User: A helix lysine, met by both an aspartate and the backbone of a nanobody, marks this site on a translation initiation factor from Gammaproteobacteria.

The target is: MPKETRLVYSTESGRFRSDSASSHPVNPDDSVCRVRRETKGRGGKEATVVWDVPGGEAELKSLGKAIKQRLGTGGSVKDGQIVIQGDHVEPILSFLKDKGFQAKKAGG

The starting nanobody is: QLQLVESGGGLVQAGGSLRLSCTASGSSFWMGWFRQGPGKEREFVAVIAVISGRTYYVDSVKGRFTISRDNAKNTLYLQMNSLKSEDTAVYYCAADSPASILFDYWGKGTRVTVSS

Predicted complex (target, then binder):
């Protein structure tokens, strides 16, 4: 199965490929963001929760804002978690990976 | 709205070293260096994932160039060692926008000339 690199440089003339990079991670891949759909405690409305995000509070708030802007939806950042209104597990997983994070769907 | 300002370019002999700097006025998830040599298309040189620290390099600079970042100063660096005449280019700092997967913000560039 070929690995597709995530695009971090995108013009019609260029494409980034991580599989040919000689870089070594500064921090090993021990940090994996987790993403789960959740309905409990929300009046039956769905949310998507993201946790185990590496970095500090400022980075978490920046990531939460970026997700809200990308999806055009509301949400909040509290207690080390990003809570996004609606069921957005797959788009959020894809976005996190595109922004240089490792990410998994939780509960599986 | 994100501003990127490069510095550190100049004239250097082949085999020499330079360190480029890029200050950023805001946050991003990816930063990187790209370059454009005379009569050539702009090419990827090195990128860093700001939070995780993962780095990627074009093959031609591996082992010679090191990308790094100082989070407190919001400053990106490119340490360039063992410079070759092929490295002569305008070097651009770039960053993604928070909501997209594209490098949308670019500096004006800093010129590096490597003489033989």
């Amino acid at each position: 199965m070929p690995k597709e690199t995530r695009l971090v440089y995108s013009t019609e003339s260029g494409r980034f490929r991580s599989d040919s990079a000689s870089s070594h991670p500064v921090n090993p891949d021990d940090s994996v963001c987790r993403v789960r759909r959740e309905t409990k405690g929300r009046g039956g409305k769905e949310a998507t929760v993201v946790w185990d995000v590496p970095g500090g509070e400022a980075e978490l708030k920046s990531l939460g804002k970026a997700i809200k802007q990308r999806l055009g939806t509301g949400g909040s950042v509290k207690d080390g978690q990003i809570v996004i209104q609606g069921d957005h597990v797959e788009p959020i997983l894809s976005f996190l990976k595109d922004k240089g994070f490792q990410a998994k769907k939780a509960g599986g | 709205q994100l501003q990127l300002v490069e510095s550190g370019g100049g004239l250097v002999q082949a085999g020499g070293s330079l360190r480029l700097s890029c200050t950023a006025s805001g946050s991003s998830f990816w930063m990187g260096w790209f370059r454009q040599g005379p009569g050539k298309e702009r090419e990827f040189v090195a990128v860093i994932a700001v939070i995780s620290g993962r780095t990627y390099y074009v093959d031609s600079v591996k082992g010679r160039f090191t990308i790094s970042r100082d989070n407190a100063k919001n400053t990106l660096y490119l340490q360039m060692n063992s410079l070759k005449s092929e490295d002569t280019a305008v070097y651009y700092c770039a960053a993604d926008s928070p909501a997209s997967i594209l490098f949308d913000y670019w500096g004006k560039g800093t010129r590096v000339t490597v003489s033989s």

How do they meet?

Model: Every structure here is computed, and every outcome is inferred from those models rather than measured. Numbering runs sequentially along each chain, without an antibody scheme. The lysine is target Lys99, which forms a salt bridge with binder Asp96 and hydrogen bonds to the backbone of binder Ser97, Pro98 and Ser100. Each mutant is built on, and compared with, the incumbent, the best design so far.

User: What does P98Y do to the binder proline whose backbone bonds to that lysine?

Model: It is predicted to impair binding severely, and no reliable pose emerges. Proline may hold the loop in a shape that a bulky, less constrained tyrosine cannot keep. The starting design remains the incumbent.

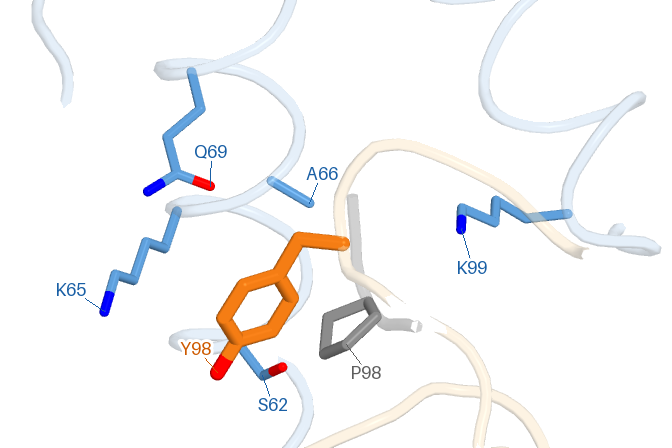
P98Y is shown near target Ala66, Gln69 and Lys99, with the old side chain gray, the new one orange and target residues blue. In every panel, a dashed line is a polar contact in that particular model; only those that persist from model to model count as bonds in the text.

User: Binder Trp30 hydrogen bonds to the backbone of target Asp98 and rests against Lys99 and Gly100. What about W30V?

Model: This mutant ranks higher and becomes the incumbent. The nanobody repositions, with Val30 touching target Leu7, Tyr9 and Lys99, while binder Phe44 and Val47 leave target Phe16 for Val8 and Tyr9. The smaller side chain probably makes room for the target's N-terminal stretch.

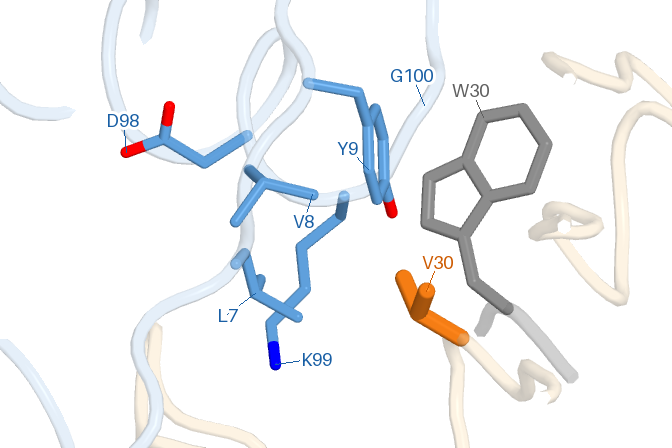
W30V is shown with target Leu7, Tyr9, Asp98 and Lys99.

User: And I51T, where the binder isoleucine lies against target Pro54, Glu59 and Phe101?

Model: It is expected to reduce affinity sharply and is dropped. The complex cannot be modelled with confidence. Threonine keeps the branching but is shorter and polar, which likely suits the proline and phenylalanine rings poorly.

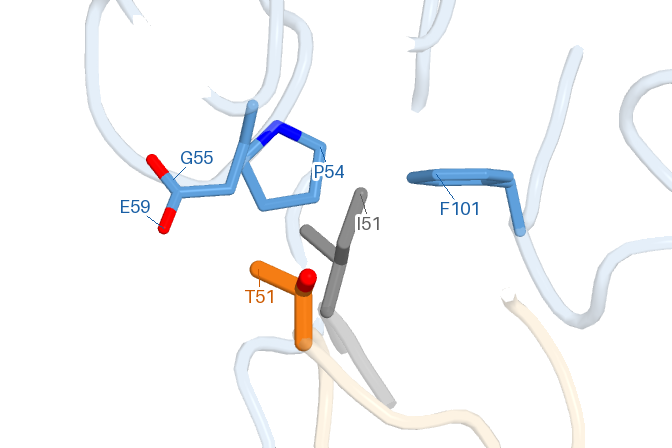
I51T is laid onto the incumbent's pose beside target Pro54, Glu59 and Phe101.

User: Binder Ala99 touches target Gln69 and Arg70, and its backbone bonds to that arginine. How does A99W fare?

Model: It ranks lower, so alanine stays. Tryptophan keeps the same partners in a shifted pose, and the contacts do not explain the decline.

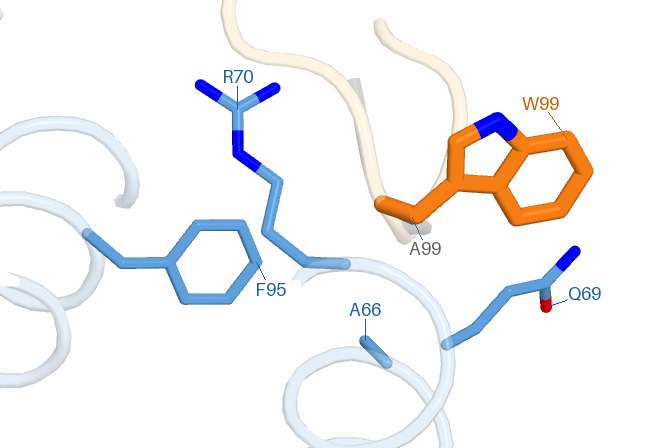
A99W appears with target Gln69, Arg70 and Phe95.

User: Binder Val47, in the framework, now sits against target Tyr9. What follows from V47P?

Model: Predicted binding is about unchanged, and valine is retained. In a new pose, Pro47 meets target Phe16 and binder Leu102 picks up target Tyr9, while contacts with target Thr5, Leu7 and Val8 are lost. The gains and losses may roughly cancel.

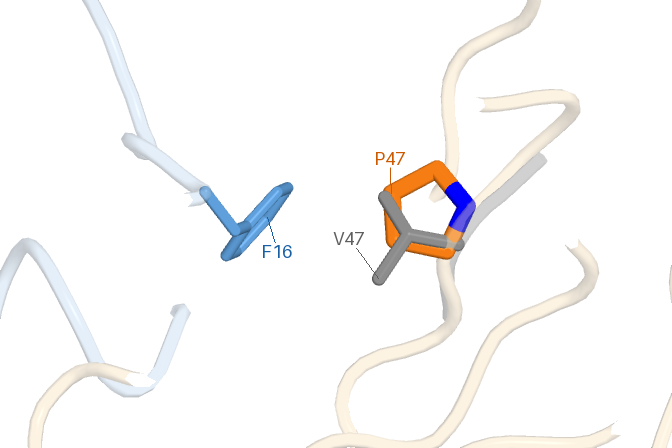
V47P is shown by target Phe16, with the old binder laid onto the new pose.

User: What if I51K puts lysine where binder Ile51 meets target Pro54, Glu59 and Phe101?

Model: The mutant ranks far lower and is set aside, with no dependable pose. Although lysine could in principle pair with Glu59, placing a charge against the neighbouring nonpolar rings may cost more than that would return.

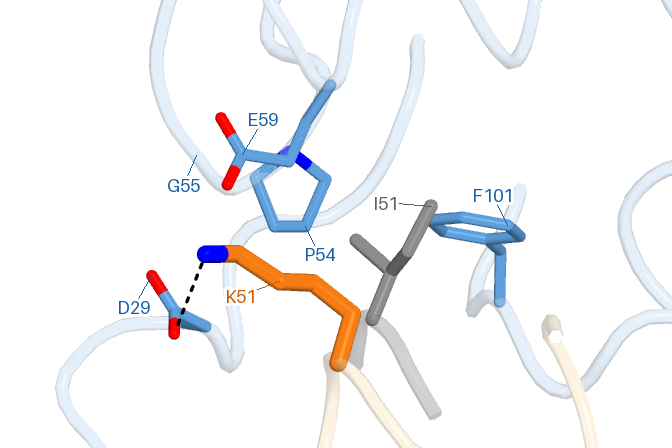
I51K is shown among target Pro54, Glu59 and Phe101.

User: Binder Leu102 leans on target Arg6. What does L102T do?

Model: The replacement is expected to enhance affinity and is carried forward. Thr102 only grazes target Thr5, Arg6 and Leu7. Elsewhere, binder Tyr56 gains target Gly14 and binder Phe34 loses target Thr5. These contacts offer no clear cause, though a small, neutral, polar group may suit this edge better than leucine.

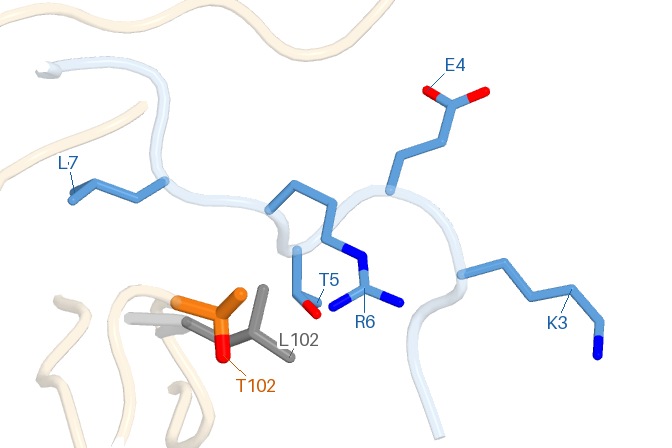
L102T appears alongside target Lys3 through Leu7.

User: How about I101E, given that binder Ile101 contacts target Arg70, Phe95 and Asp98?

Model: It is predicted to impair binding, so the incumbent stands. Glu101 forms a salt bridge with Arg70 but also approaches the negative Asp98 and gives up Phe95. Repulsion and lost nonpolar contact plausibly outweigh the new pairing.

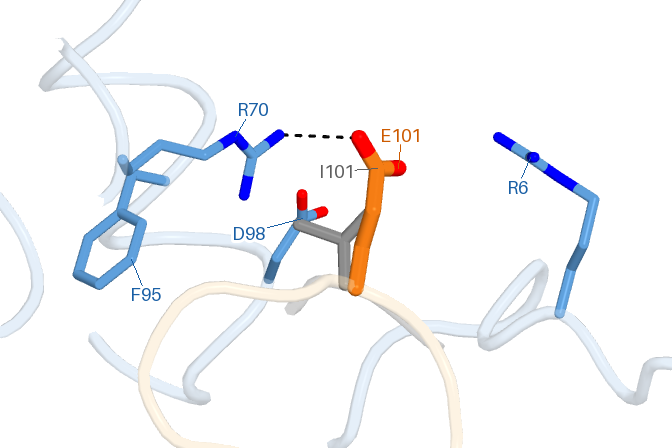
I101E is shown with target Arg70, Phe95 and Asp98.

User: And I101P, starting from those same isoleucine contacts?

Model: It ranks about level and is not adopted. The pose moves, with Pro101 touching target Asp98 and its backbone bonding to target Arg15. Being uncharged, proline avoids glutamate's repulsion, and the new bond may offset the lost packing.

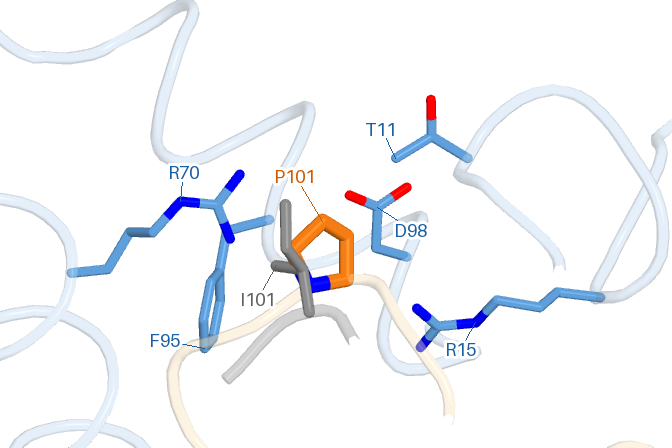
I101P is shown with target Arg15, Arg70 and Asp98.

User: Binder Ser100 bonds to target Lys99 through its backbone. What happens with S100R?

Model: Binding is predicted to improve, making this the incumbent. Arg100 keeps the backbone bond and adds a salt bridge to target Glu4. Binder Ala49 gains packing and a backbone bond with target Tyr9, and binder Phe34 regains target Thr5, while binder Tyr56 leaves target Gly14 and Arg15. The long, positive side chain may help secure the target's N-terminal stretch.

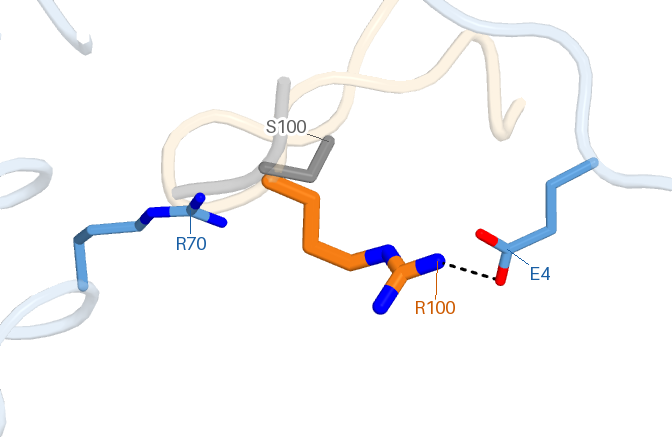
S100R appears with target Glu4 and Arg70.

User: Binder Phe29 nestles against target Ser62, Leu63, Ala66 and Lys99. What about F29R?

Model: This is expected to reduce affinity greatly, and phenylalanine stays. No trustworthy pose results. The helical surface probably favors a flat nonpolar ring, and arginine would also bring positive charge near Lys99.

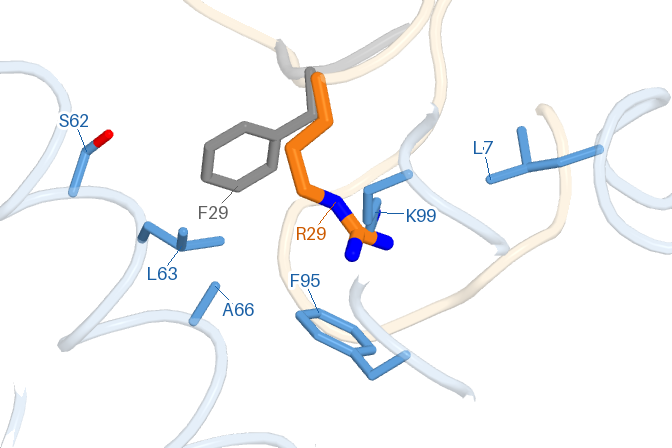
F29R is laid onto the incumbent's pose near target Leu63, Ala66 and Lys99.

User: Binder Ser52 hydrogen bonds to the backbone of target Gly100. How does S52A compare?

Model: The ranking hardly moves, and serine is kept. Ala52 only brushes target Asp29, Gly100 and Phe101, and in the altered pose binder Ala49 and Arg54 lose their backbone bonds to target Tyr9. These bonds seem to add little on balance, perhaps because water can replace them.

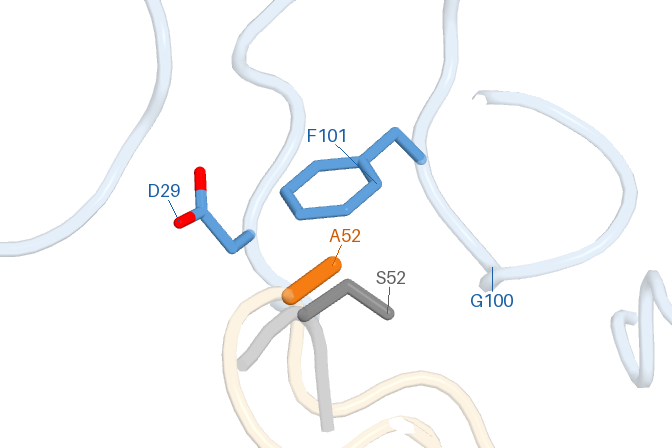
S52A is shown with target Asp29, Gly100 and Phe101.

User: What does I51F do at binder Ile51's patch of target Pro54, Glu59 and Phe101?

Model: It ranks lower, leaving isoleucine in place. Phe51 retains Glu59 and Phe101 but loses Pro54, and contacts with target Val8 and Tyr9 drop away elsewhere. Taken with threonine and lysine, this suggests that the patch needs both nonpolar character and a particular shape.

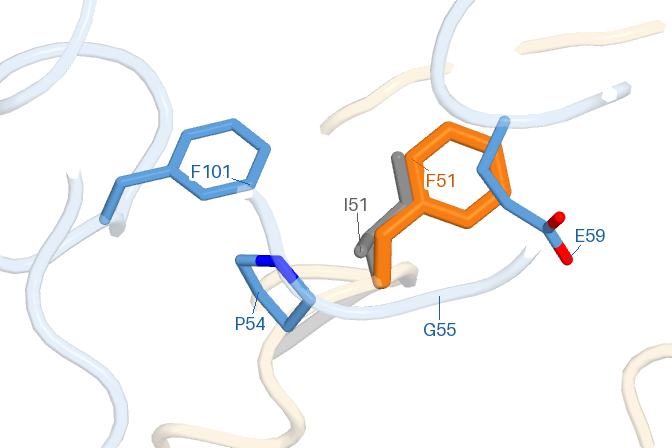
I51F is shown beside target Pro54, Glu59 and Phe101.

User: Binder Ser97 offers its backbone to target Lys99. What comes of S97G?

Model: The replacement is predicted to impair binding and is discarded. The backbone bond survives, but the nanobody shifts, taking its Phe44 and Val47 off the target's Val8 and Tyr9 patch. Glycine may leave the loop too flexible.

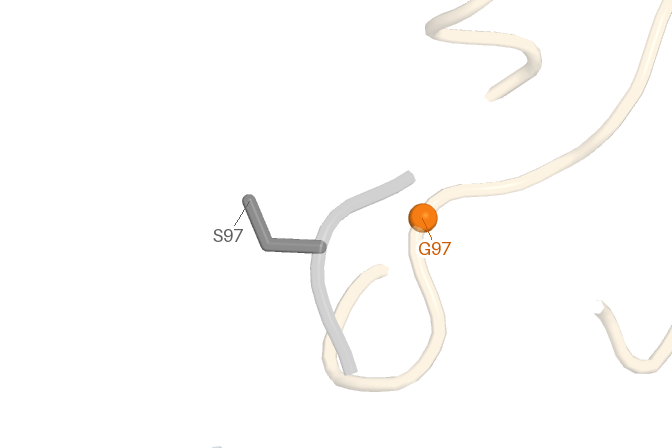
S97G is shown with no target residue close enough to draw.

User: Binder Asp96 touches target Leu7 and pairs with target Lys99. And D96G?

Model: That mutant ranks far lower, so aspartate remains. There is no convincing pose to inspect, but glycine removes the lysine's charged partner and may loosen the loop as well.

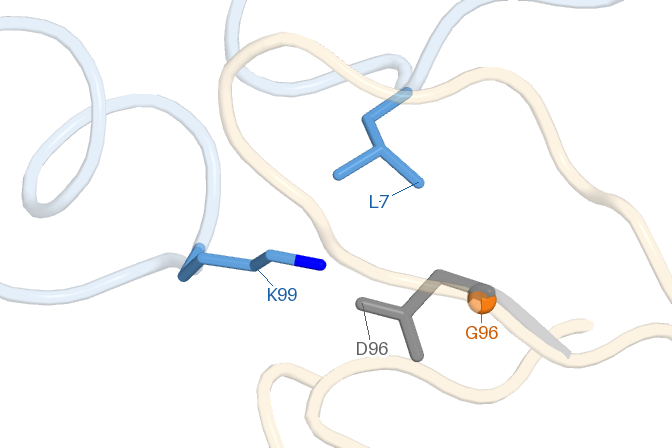
D96G is laid onto the incumbent's pose by target Leu7 and Lys99.

User: Binder Arg54 lies against target Gln102 and makes a backbone bond to target Tyr9. What does R54Y do?

Model: It is expected to reduce affinity steeply and is not kept. The nanobody's placement becomes uncertain. A rigid ring may not fit where flexible arginine does, but the contacts leave the cause open.

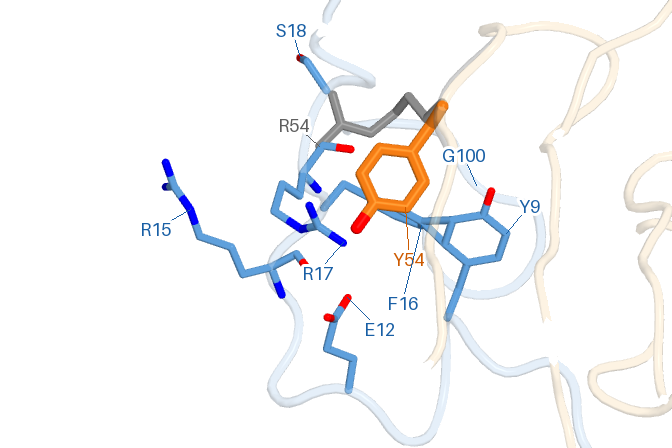
R54Y is laid onto the incumbent's pose near target Tyr9, Glu12 and Phe16.

User: Binder Tyr56 now rests on target Val8. How does Y56R fare?

Model: Expected affinity is much the same, and the incumbent holds. Arg56 meets target Phe16 in a shifted pose, while binder Val30 loses target Tyr9 and binder Val47 loses target Val8. This part of the target seems to allow alternative arrangements.

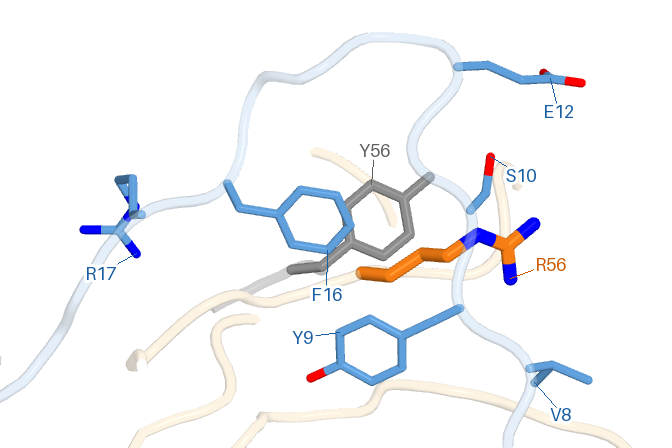
Y56R appears with target Val8, Tyr9 and Phe16.

User: Binder Thr102 now contacts target Glu4 and Thr5. What about T102D?

Model: It ranks lower, so threonine stays. Asp102 only skims target Arg6, Ser10 and Arg15, and binder Val30 trades target Leu7 and Tyr9 for Phe16 as the pose changes. A negative charge near target Glu4 may unsettle an arrangement that neutral threonine permits.

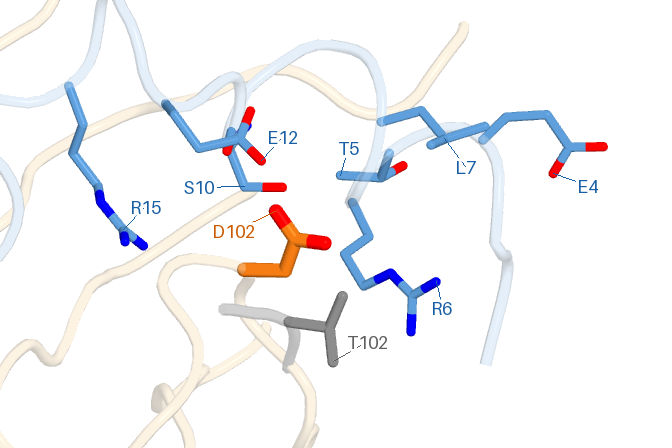
T102D is shown with target Glu4, Thr5, Arg6 and Arg15.

User: Which design comes out best overall?

Model: The one carrying W30V, S100R and L102T ranks far higher than the start, with moderate confidence in its predicted interface.

Its sequence is: QLQLVESGGGLVQAGGSLRLSCTASGSSFVMGWFRQGPGKEREFVAVIAVISGRTYYVDSVKGRFTISRDNAKNTLYLQMNSLKSEDTAVYYCAADSPARITFDYWGKGTRVTVSS

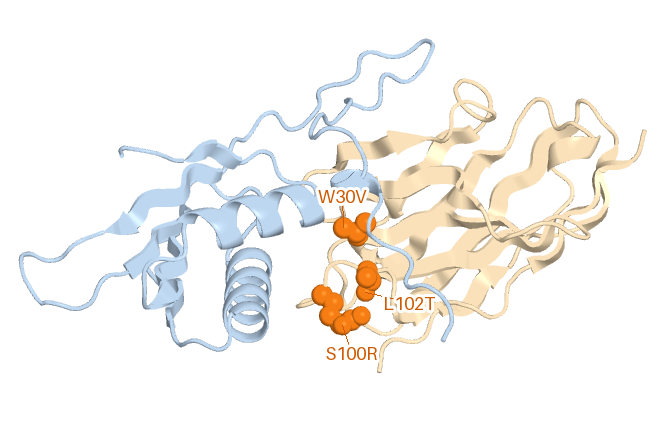
The whole final complex shows the target in pale blue, the binder in pale orange and the side chains changed from the start as orange spheres.

User: What does this target want from a binder?

Model: The predictions favor surrounding target Lys99 with binder Asp96 and a well-shaped loop backbone that retains Ser97 and Pro98. They favor the binder's aromatic Phe29 against target Leu63 and Ala66, and its branched, nonpolar Ile51 against target Pro54 and Phe101, with binder Arg54 and a small Ala99 preserved. Along the target's N-terminal stretch, they prefer a compact nonpolar residue at binder position 30, a positive one at 100 to reach target Glu4, and a small neutral one at 102.

Binder positions 47, 52 and 56 tolerate the replacements tried, and 101 accepts proline. The changes to avoid in the binder are positive charge at 29 or 51, threonine or phenylalanine at 51, negative charge at 101 or 102, glycine at 96 or 97, and large aromatic rings at 54, 98 or 99.